A protein surface that mixes oily side chains with charged ones poses an awkward problem: a binder has to cover the grease without stranding polar groups away from water. The site here, on a polymerase nucleotidyl transferase domain-containing protein from Nostocales, combines leucine-bearing helices and strands with a cluster of aspartates.

The target: MKHPKLEEIMQELCNNLLETYQDQLIAVILFGSQARGDATPDSDFDVLVILKDLVQATKEIEKIGFFLSPLCLKYSVVISNLFYSLSRFEKEQIMLIQNIKKEGIYFYEQRTRVSSTKSSR

The starting design, a helical minibinder of 66 residues: MDLREDQVIFAIIQVKNMKKALKSGKVSEEKVIKVLAKYLKFVRKKFPKEAREAVLQAFIDILEAD

This is the structural model for those sequences.
């Protein structure tokens, strides 16, 4: 099953991430049991946050704490946020990232129009 | 490997933030205890036995510090 308020929780998370990071936010991807649909009532939310430029995950985790803790309290959930830079996400070959690419659900994805008119890329 | 380390750091930071929220008076102790219980379940699910004890001790230390 999925959390009955999954859409509400993910929308609020995305809104706060967008407010915090603006154009640095590349994607927000739900993975794990909530994305697969095999969650229990006590299942956490596993979320990958992709930023354009990432120096240190610890700093980002601290930065979002101002909104994340109240969000978790409001819905009585644990939301585990992992941070990757876009380049690391594109290059990473470990099984976790491959599973996210296969079964992850995008709740936000930045669309960039800087590329030329070519269709193959 | 590195993702497990990030999840440990995440859990510890969230417990610190929950303690700050409790000290602020903006949120009830009962609410904080409910979410901390969920963090304990998260730690149990995500970490091997050896790492679980270290993370749980860190939670206790954070909660008992003034």
């Amino acid at each position: 099953m999925k959390h009955p308020k999954l859409e509400e929780i993910m929308q609020e998370l995305c809104n706060n991430l967008l407010e915090t990071y603006q154009d640095q936010l590349i994607a927000v991807i739900l993975f794990g049991s909530q994305a697969r649909g095999d969650a229990t009532p006590d299942s956490d939310f596993d979320v990958l946050v992709i930023l354009k430029d990432l120096v240190q995950a610890t700093k980002e985790i601290e930065k979002i704490g101002f909104f994340l803790s109240p969000l978790c309290l409001k819905y009585s959930v644990v939301i585990s946020n992992l941070f990757y830079s876009l380049s690391r996400f594109e290059k990473e070959q470990i099984m976790l990232i491959q599973n996210i690419k296969k079964e992850g659900i995008y709740f936000y994805e930045q669309r960039t129009r800087v590329s030329s008119t070519k269709s193959s890329r | 490997m590195d993702l497990r380390e990030d999840q440990v750091i995440f859990a510890i930071i969230q417990v610190k933030n929950m303690k700050k929220a409790l000290k602020s008076g903006k949120v009830s102790e009962e609410k904080v205890i409910k979410v901390l219980a969920k963090y304990l379940k998260f730690v149990r699910k995500k970490f091997p036995k050896e790492a679980r004890e270290a993370v749980l001790q860190a939670f206790i230390d954070i909660l008992e510090a003034d």

All structures and binding outcomes here are computed, not measured. Each design mutates the binder and is compared with the current lead, initially the starting sequence.

Tighter or looser binding after K31R? Neither, the model predicts. In the binder's second helix, lysine rests against target L73. Arginine does too, adding hydrogen bonds to target S76 and the backbone of L73 and K74. These may merely replace bonds to water, and the lead stays.

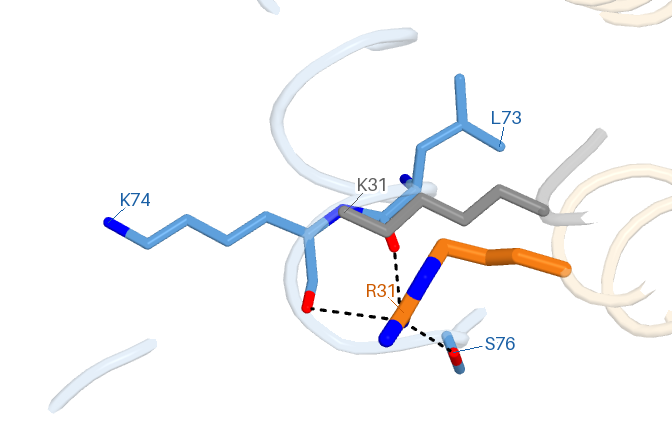
K31R beside target L73, K74 and S76, with the old side chain gray, the new one orange and target residues blue. Dashes in these pictures mark polar contacts in a single prediction; the text follows the consensus of the predictions, so the two can differ.

Is D6Q+K45R enhancing, neutral or detrimental for predicted affinity? Strongly enhancing, and it becomes the current lead. Both original residues only graze the target. In the first helix, the new glutamine packs against target A57 and L82 and hydrogen-bonds to the F83 backbone. In the second, arginine bonds to the target's D42 backbone and forms a salt bridge with D44. Longer side chains plausibly reach partners the old ones missed, though either mutation could dominate.

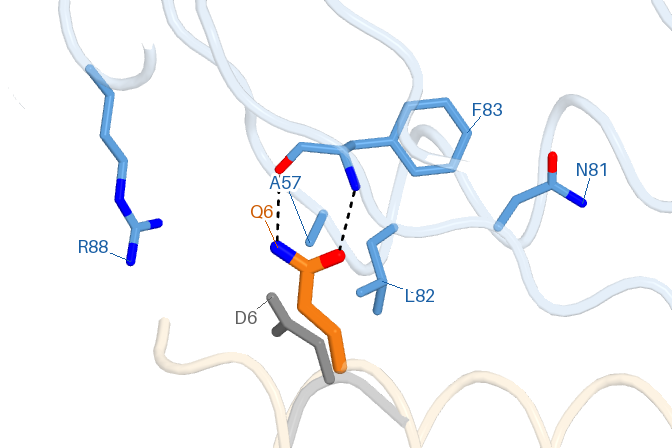
D6Q with target A57, L82 and F83.

What does M1Q+Q7Y do to binding? It improves predicted binding, and both mutations are carried forward. In the first helix, Q7 only brushes target L82, whereas tyrosine lies against S80 and L82, a reasonable use for a broad ring. At the binder's tip, position 1 loses its backbone hydrogen bond to target R88, while neighboring D2 gains a salt bridge there. The two mutations' effects cannot be separated.

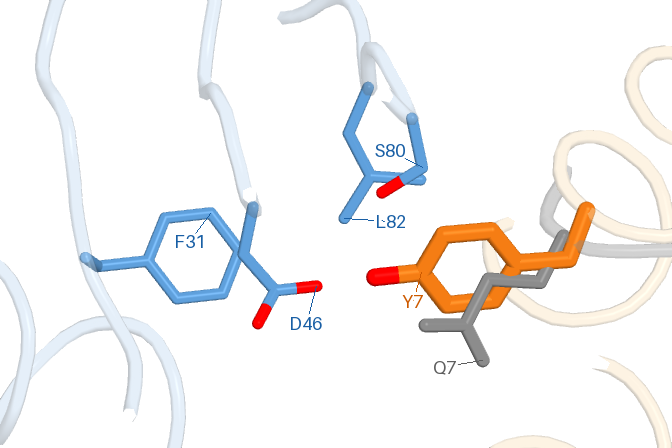
Q7Y with target S80 and L82.

Does L3V tighten or loosen the hold? Neither, by prediction, so it is dropped. Near the start of the first helix, leucine touches target L82 and Y84, while the smaller valine touches L82 and L96. It looks like an even trade of hydrophobic contacts.

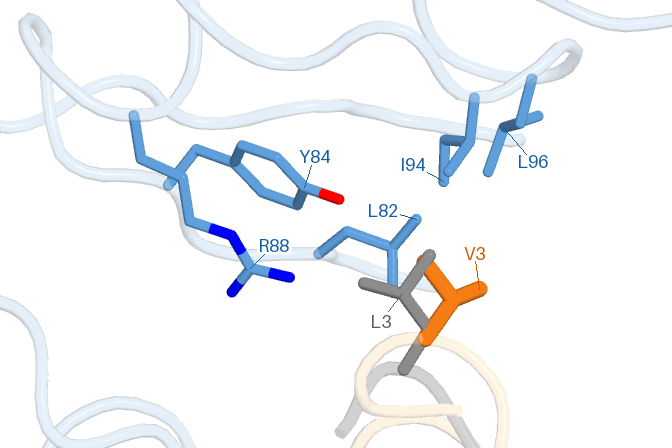
L3V with target L82, Y84 and L96.

How should we classify L3V+K20R? Neutral for predicted affinity, and the lead stands. Valine again swaps target Y84 for L96. Position 20, farther along the first helix, makes no lasting target contact as lysine or arginine.

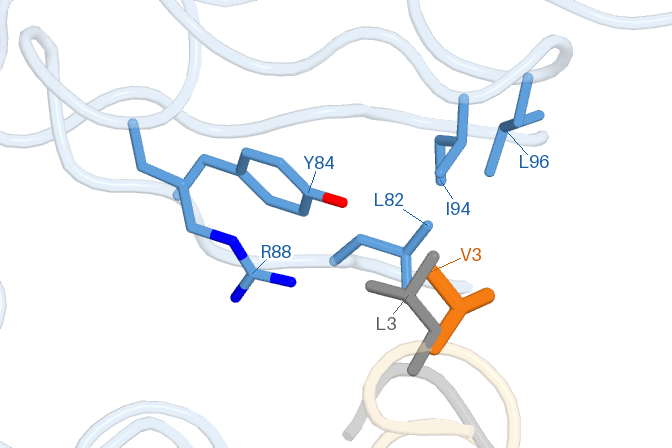
L3V, from L3V+K20R, with target L82, Y84 and L96.

What happens to binding with L3V+I13M? The prediction hardly moves, so neither is kept. Valine repeats its swap. Midway along the first helix, I13 touches target I61 and E62, and methionine keeps only E62. Binder I9 picks up I61, perhaps compensating.

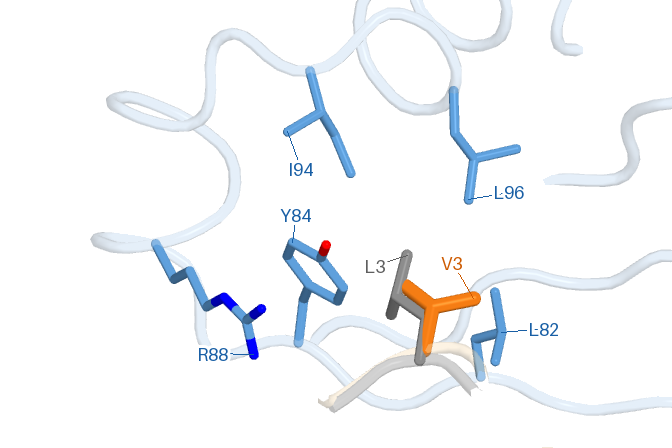
L3V, from L3V+I13M, near target L82, Y84 and L96.

Is binding tighter or looser with Y39L? Tighter in the model, making this the current lead. Tyrosine and leucine both pack against target V78 from the second helix. Next door, binder K38 gains a hydrogen bond to the target's S76 backbone but loses its salt bridge to D42. A compact aliphatic side chain may fit better beside the valine, though the contacts alone don't explain the gain.

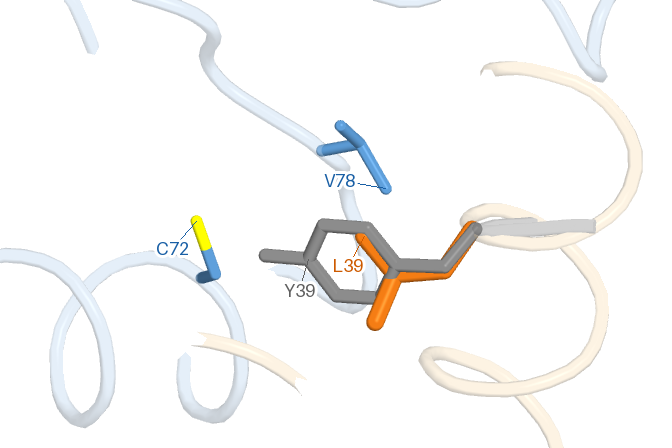
Y39L with target C72 and V78.

Where does L3V+M18L fall for affinity? It is predicted to be neutral and is set aside. Valine again favors target L96 over Y84. In the first helix, M18 spans target S69 and L73, while leucine retains just L73, possibly the more useful partner for a greasy side chain.

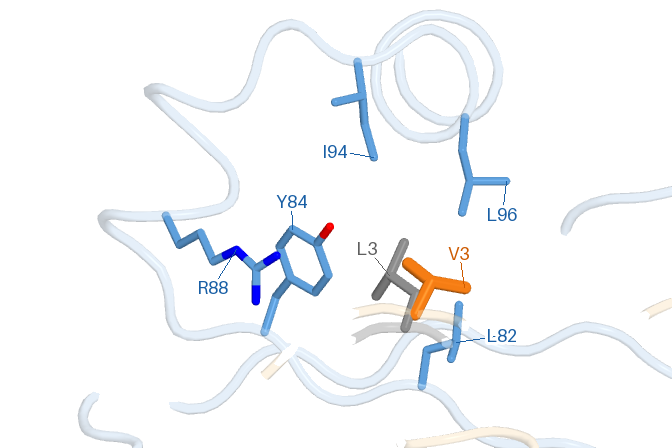
L3V, from L3V+M18L, beside target L82, Y84 and L96.

How does Y7S+K46L affect binding? It impairs predicted binding, and the lead is retained. Serine scarcely reaches target S80 and L82, which the tyrosine covered. In the second helix, leucine gives up K46's salt bridge to target D46 and finds no replacement. Lost packing, lost charge pairing or both could be responsible.

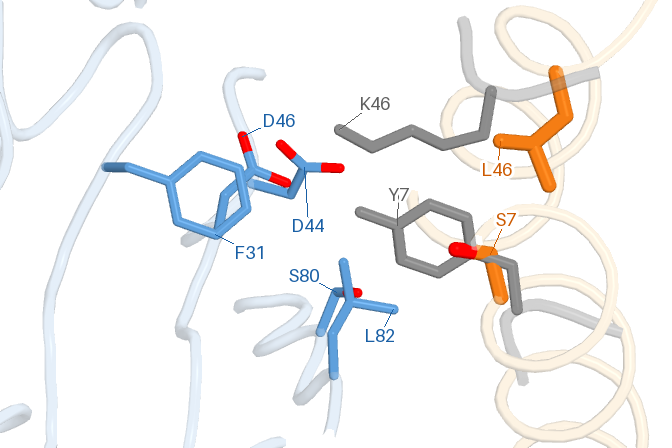
Y7S+K46L with target D44, D46, S80 and L82.

Tighter or looser after Q6L+R45K? Looser, the model says, so both are discarded. Like Q6, leucine packs against target A57 and I61, but it trades L82 for T58, and its side chain cannot hydrogen-bond to the F83 backbone. Lysine pairs with target D44 and D46 but loses arginine's bond to the D42 backbone. Those backbone bonds may matter, although nearby packing also thins.

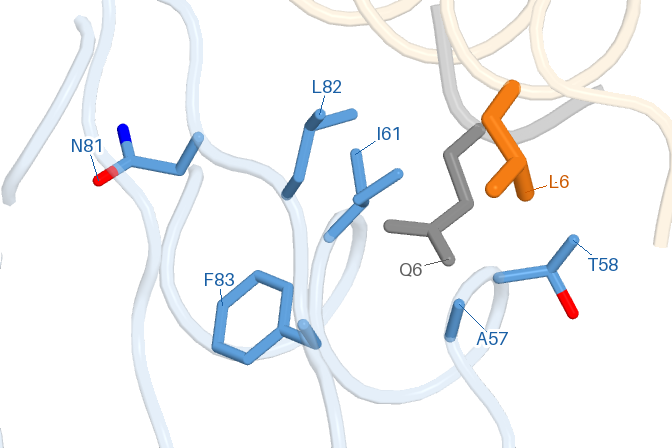
Q6L with target A57, T58, I61, L82 and F83.

Is D2G+K41R enhancing, neutral or detrimental? Neutral in the prediction, leaving the lead in place. Glycine removes D2's salt bridge to target R88. In the second helix, arginine still touches target D42 but lacks K41's salt bridge. Neither ion pair appears essential, perhaps because water competes for the charges.

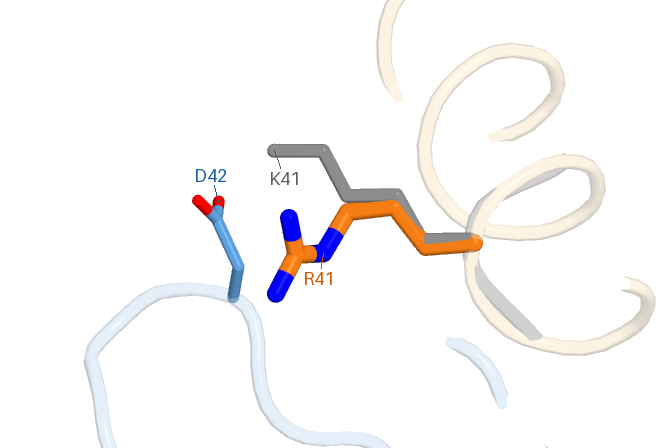
K41R with target D42.

What does I13D+L22Y do to binding? Predicted binding is essentially unchanged, and neither is adopted. Aspartate loses isoleucine's contact with target I61 and stays against E62. The contacts don't explain why these like charges are tolerated. Position 22, late in the first helix, has no steady target partner before or after.

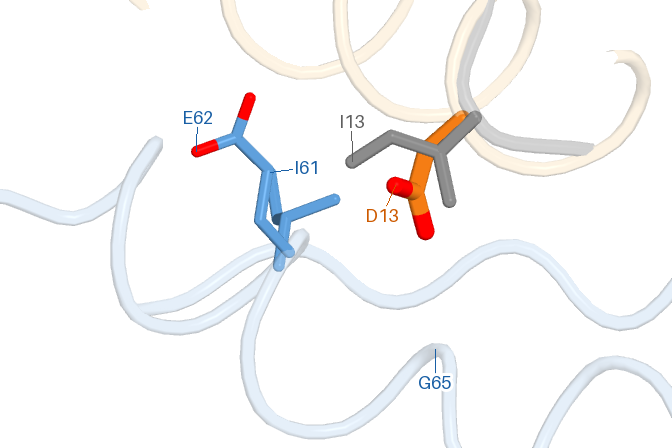
I13D with target I61, E62 and G65.

Does L3N+K46H bind more tightly or more loosely? Neither, as modelled, so the lead holds. Asparagine keeps leucine's contacts with target L82 and Y84 and adds a hydrogen bond to Y84. Histidine loses K46's salt bridge to target D46, but binder R45 takes it over, which may cushion the loss.

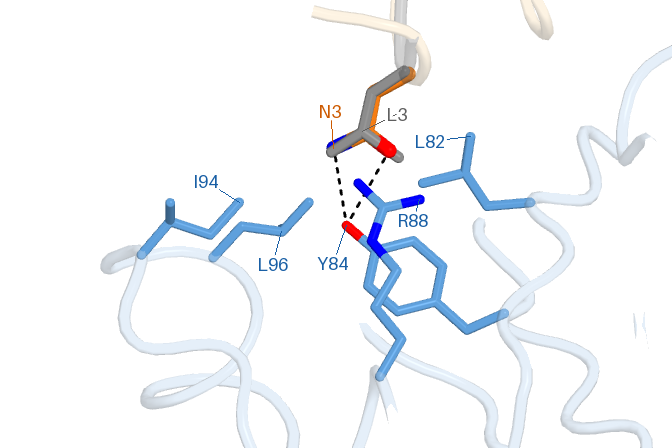
L3N with target L82 and Y84.

How does K34N+K38A rate for affinity? Neutral by prediction, and it goes no further. Both second-helix lysines meet target S76, K34 by packing and K38 by a hydrogen bond to its backbone. Asparagine makes no steady contact, and alanine touches target V78 instead. Since K38's bond appears dispensable, it is a doubtful explanation for the Y39L gain.

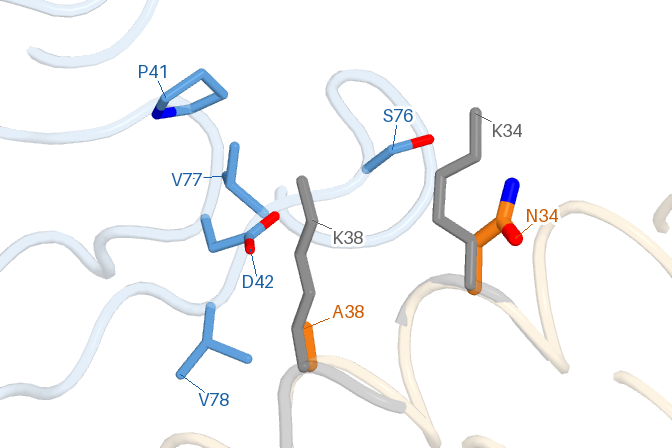
K34N+K38A with target S76, V77 and V78.

What does L3V+K31L change about binding? Little, the model predicts, and the lead stays. Valine makes its familiar shift from target Y84 to L96. Leucine replaces K31's hydrogen bond to the target's K74 backbone with packing on L73, suggesting that polar and oily contacts serve about equally here.

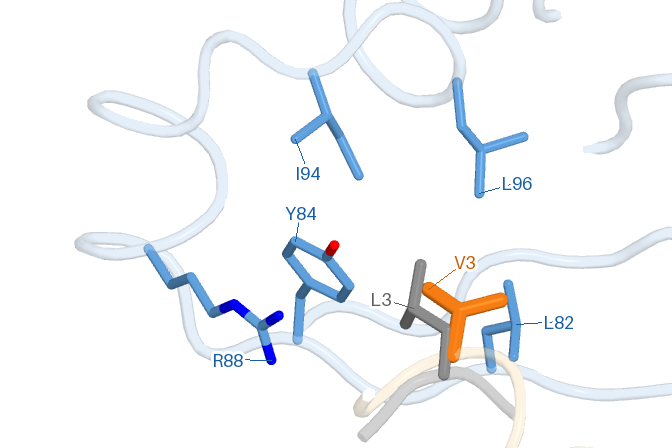
L3V, from L3V+K31L, among target L82, Y84 and L96.

Tighter or looser with D2Q+M18F? Neither is predicted, so the pair is left behind. Glutamine turns D2's salt bridge with target R88 into a hydrogen bond. Phenylalanine adds target C72 to methionine's S69 and L73 contacts, but binder V27 loses L73, so the ring may just redistribute packing.

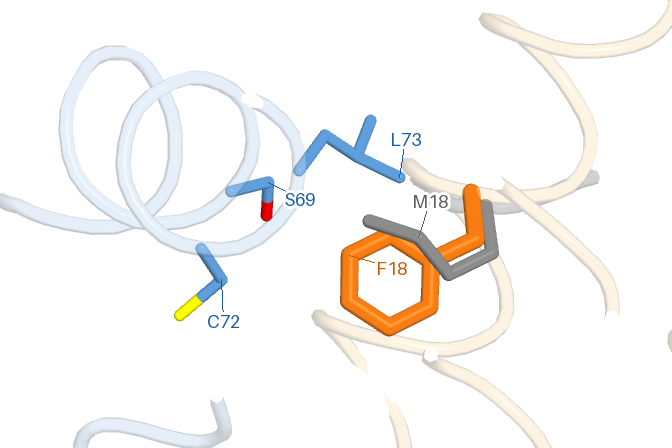
M18F with target S69, C72 and L73.

Is I13Q+Q14L+A51Q enhancing, neutral or detrimental? Enhancing for predicted affinity, and it becomes the current lead. Glutamine at 13 gives up isoleucine's contact with target I61 but keeps E62 and hydrogen-bonds to its backbone. Leucine at 14 loses glutamine's hydrogen bond to target S69, packing on S69 and C72 instead. Position 51, in the third helix, has no steady target contact either way. Exchanging the polar and oily neighbors plausibly suits the target's helix, but no mutation is isolated.

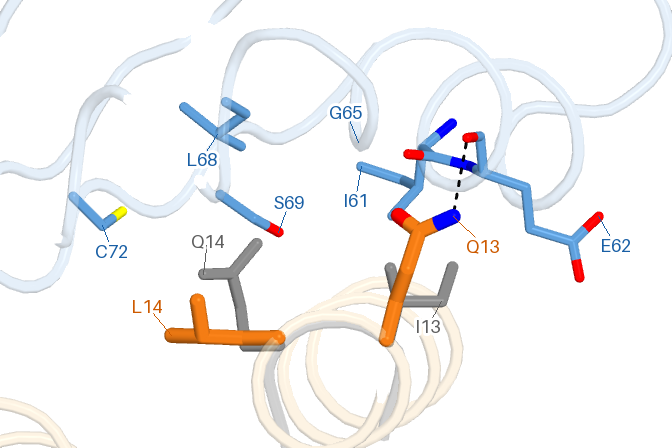
I13Q+Q14L with target I61, E62, S69 and C72.

That design is the best overall, carrying M1Q, D6Q, Q7Y, I13Q, Q14L, Y39L, K45R and A51Q. It is predicted to bind far better than the start, with a confidently modelled interface.

Its sequence: QDLREQYVIFAIQLVKNMKKALKSGKVSEEKVIKVLAKLLKFVRRKFPKEQREAVLQAFIDILEAD

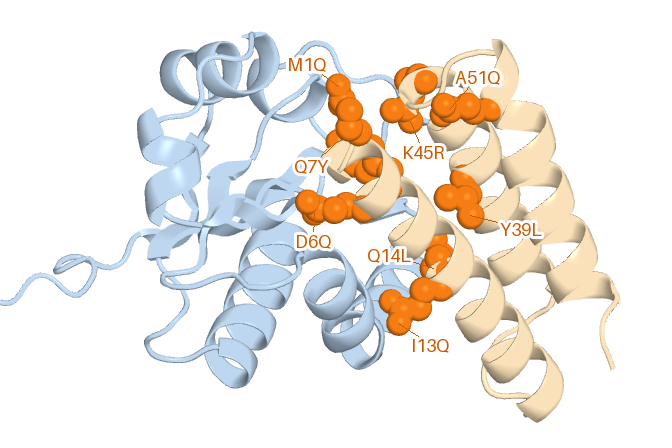
The final complex, with the target pale blue, the binder pale orange and side chains that differ from the start as orange spheres.

So what does this target want? The predictions favor a hydrophobic center, with binder Y7, L14 and L39 covering target L82, C72 and V78. Binder F10 and F42 pack on target V78 and S80, and V35 on L73, though these three were never varied. Around that center, the favored designs reach the target's backbone with glutamines at 6 and 13, and face its D44 and D46 with binder R45 and K46. Of the adopted mutations, only Y39L is tested alone.

Binder positions 2, 3, 18, 31, 34, 38 and 41 tolerate the substitutions tried, and extra hydrogen bonds do not guarantee a predicted gain. The combinations to avoid, according to the model, are shrinking Y7 while removing the charge at 46, and replacing Q6 and R45 with side chains that lose their bonds to the target's backbone.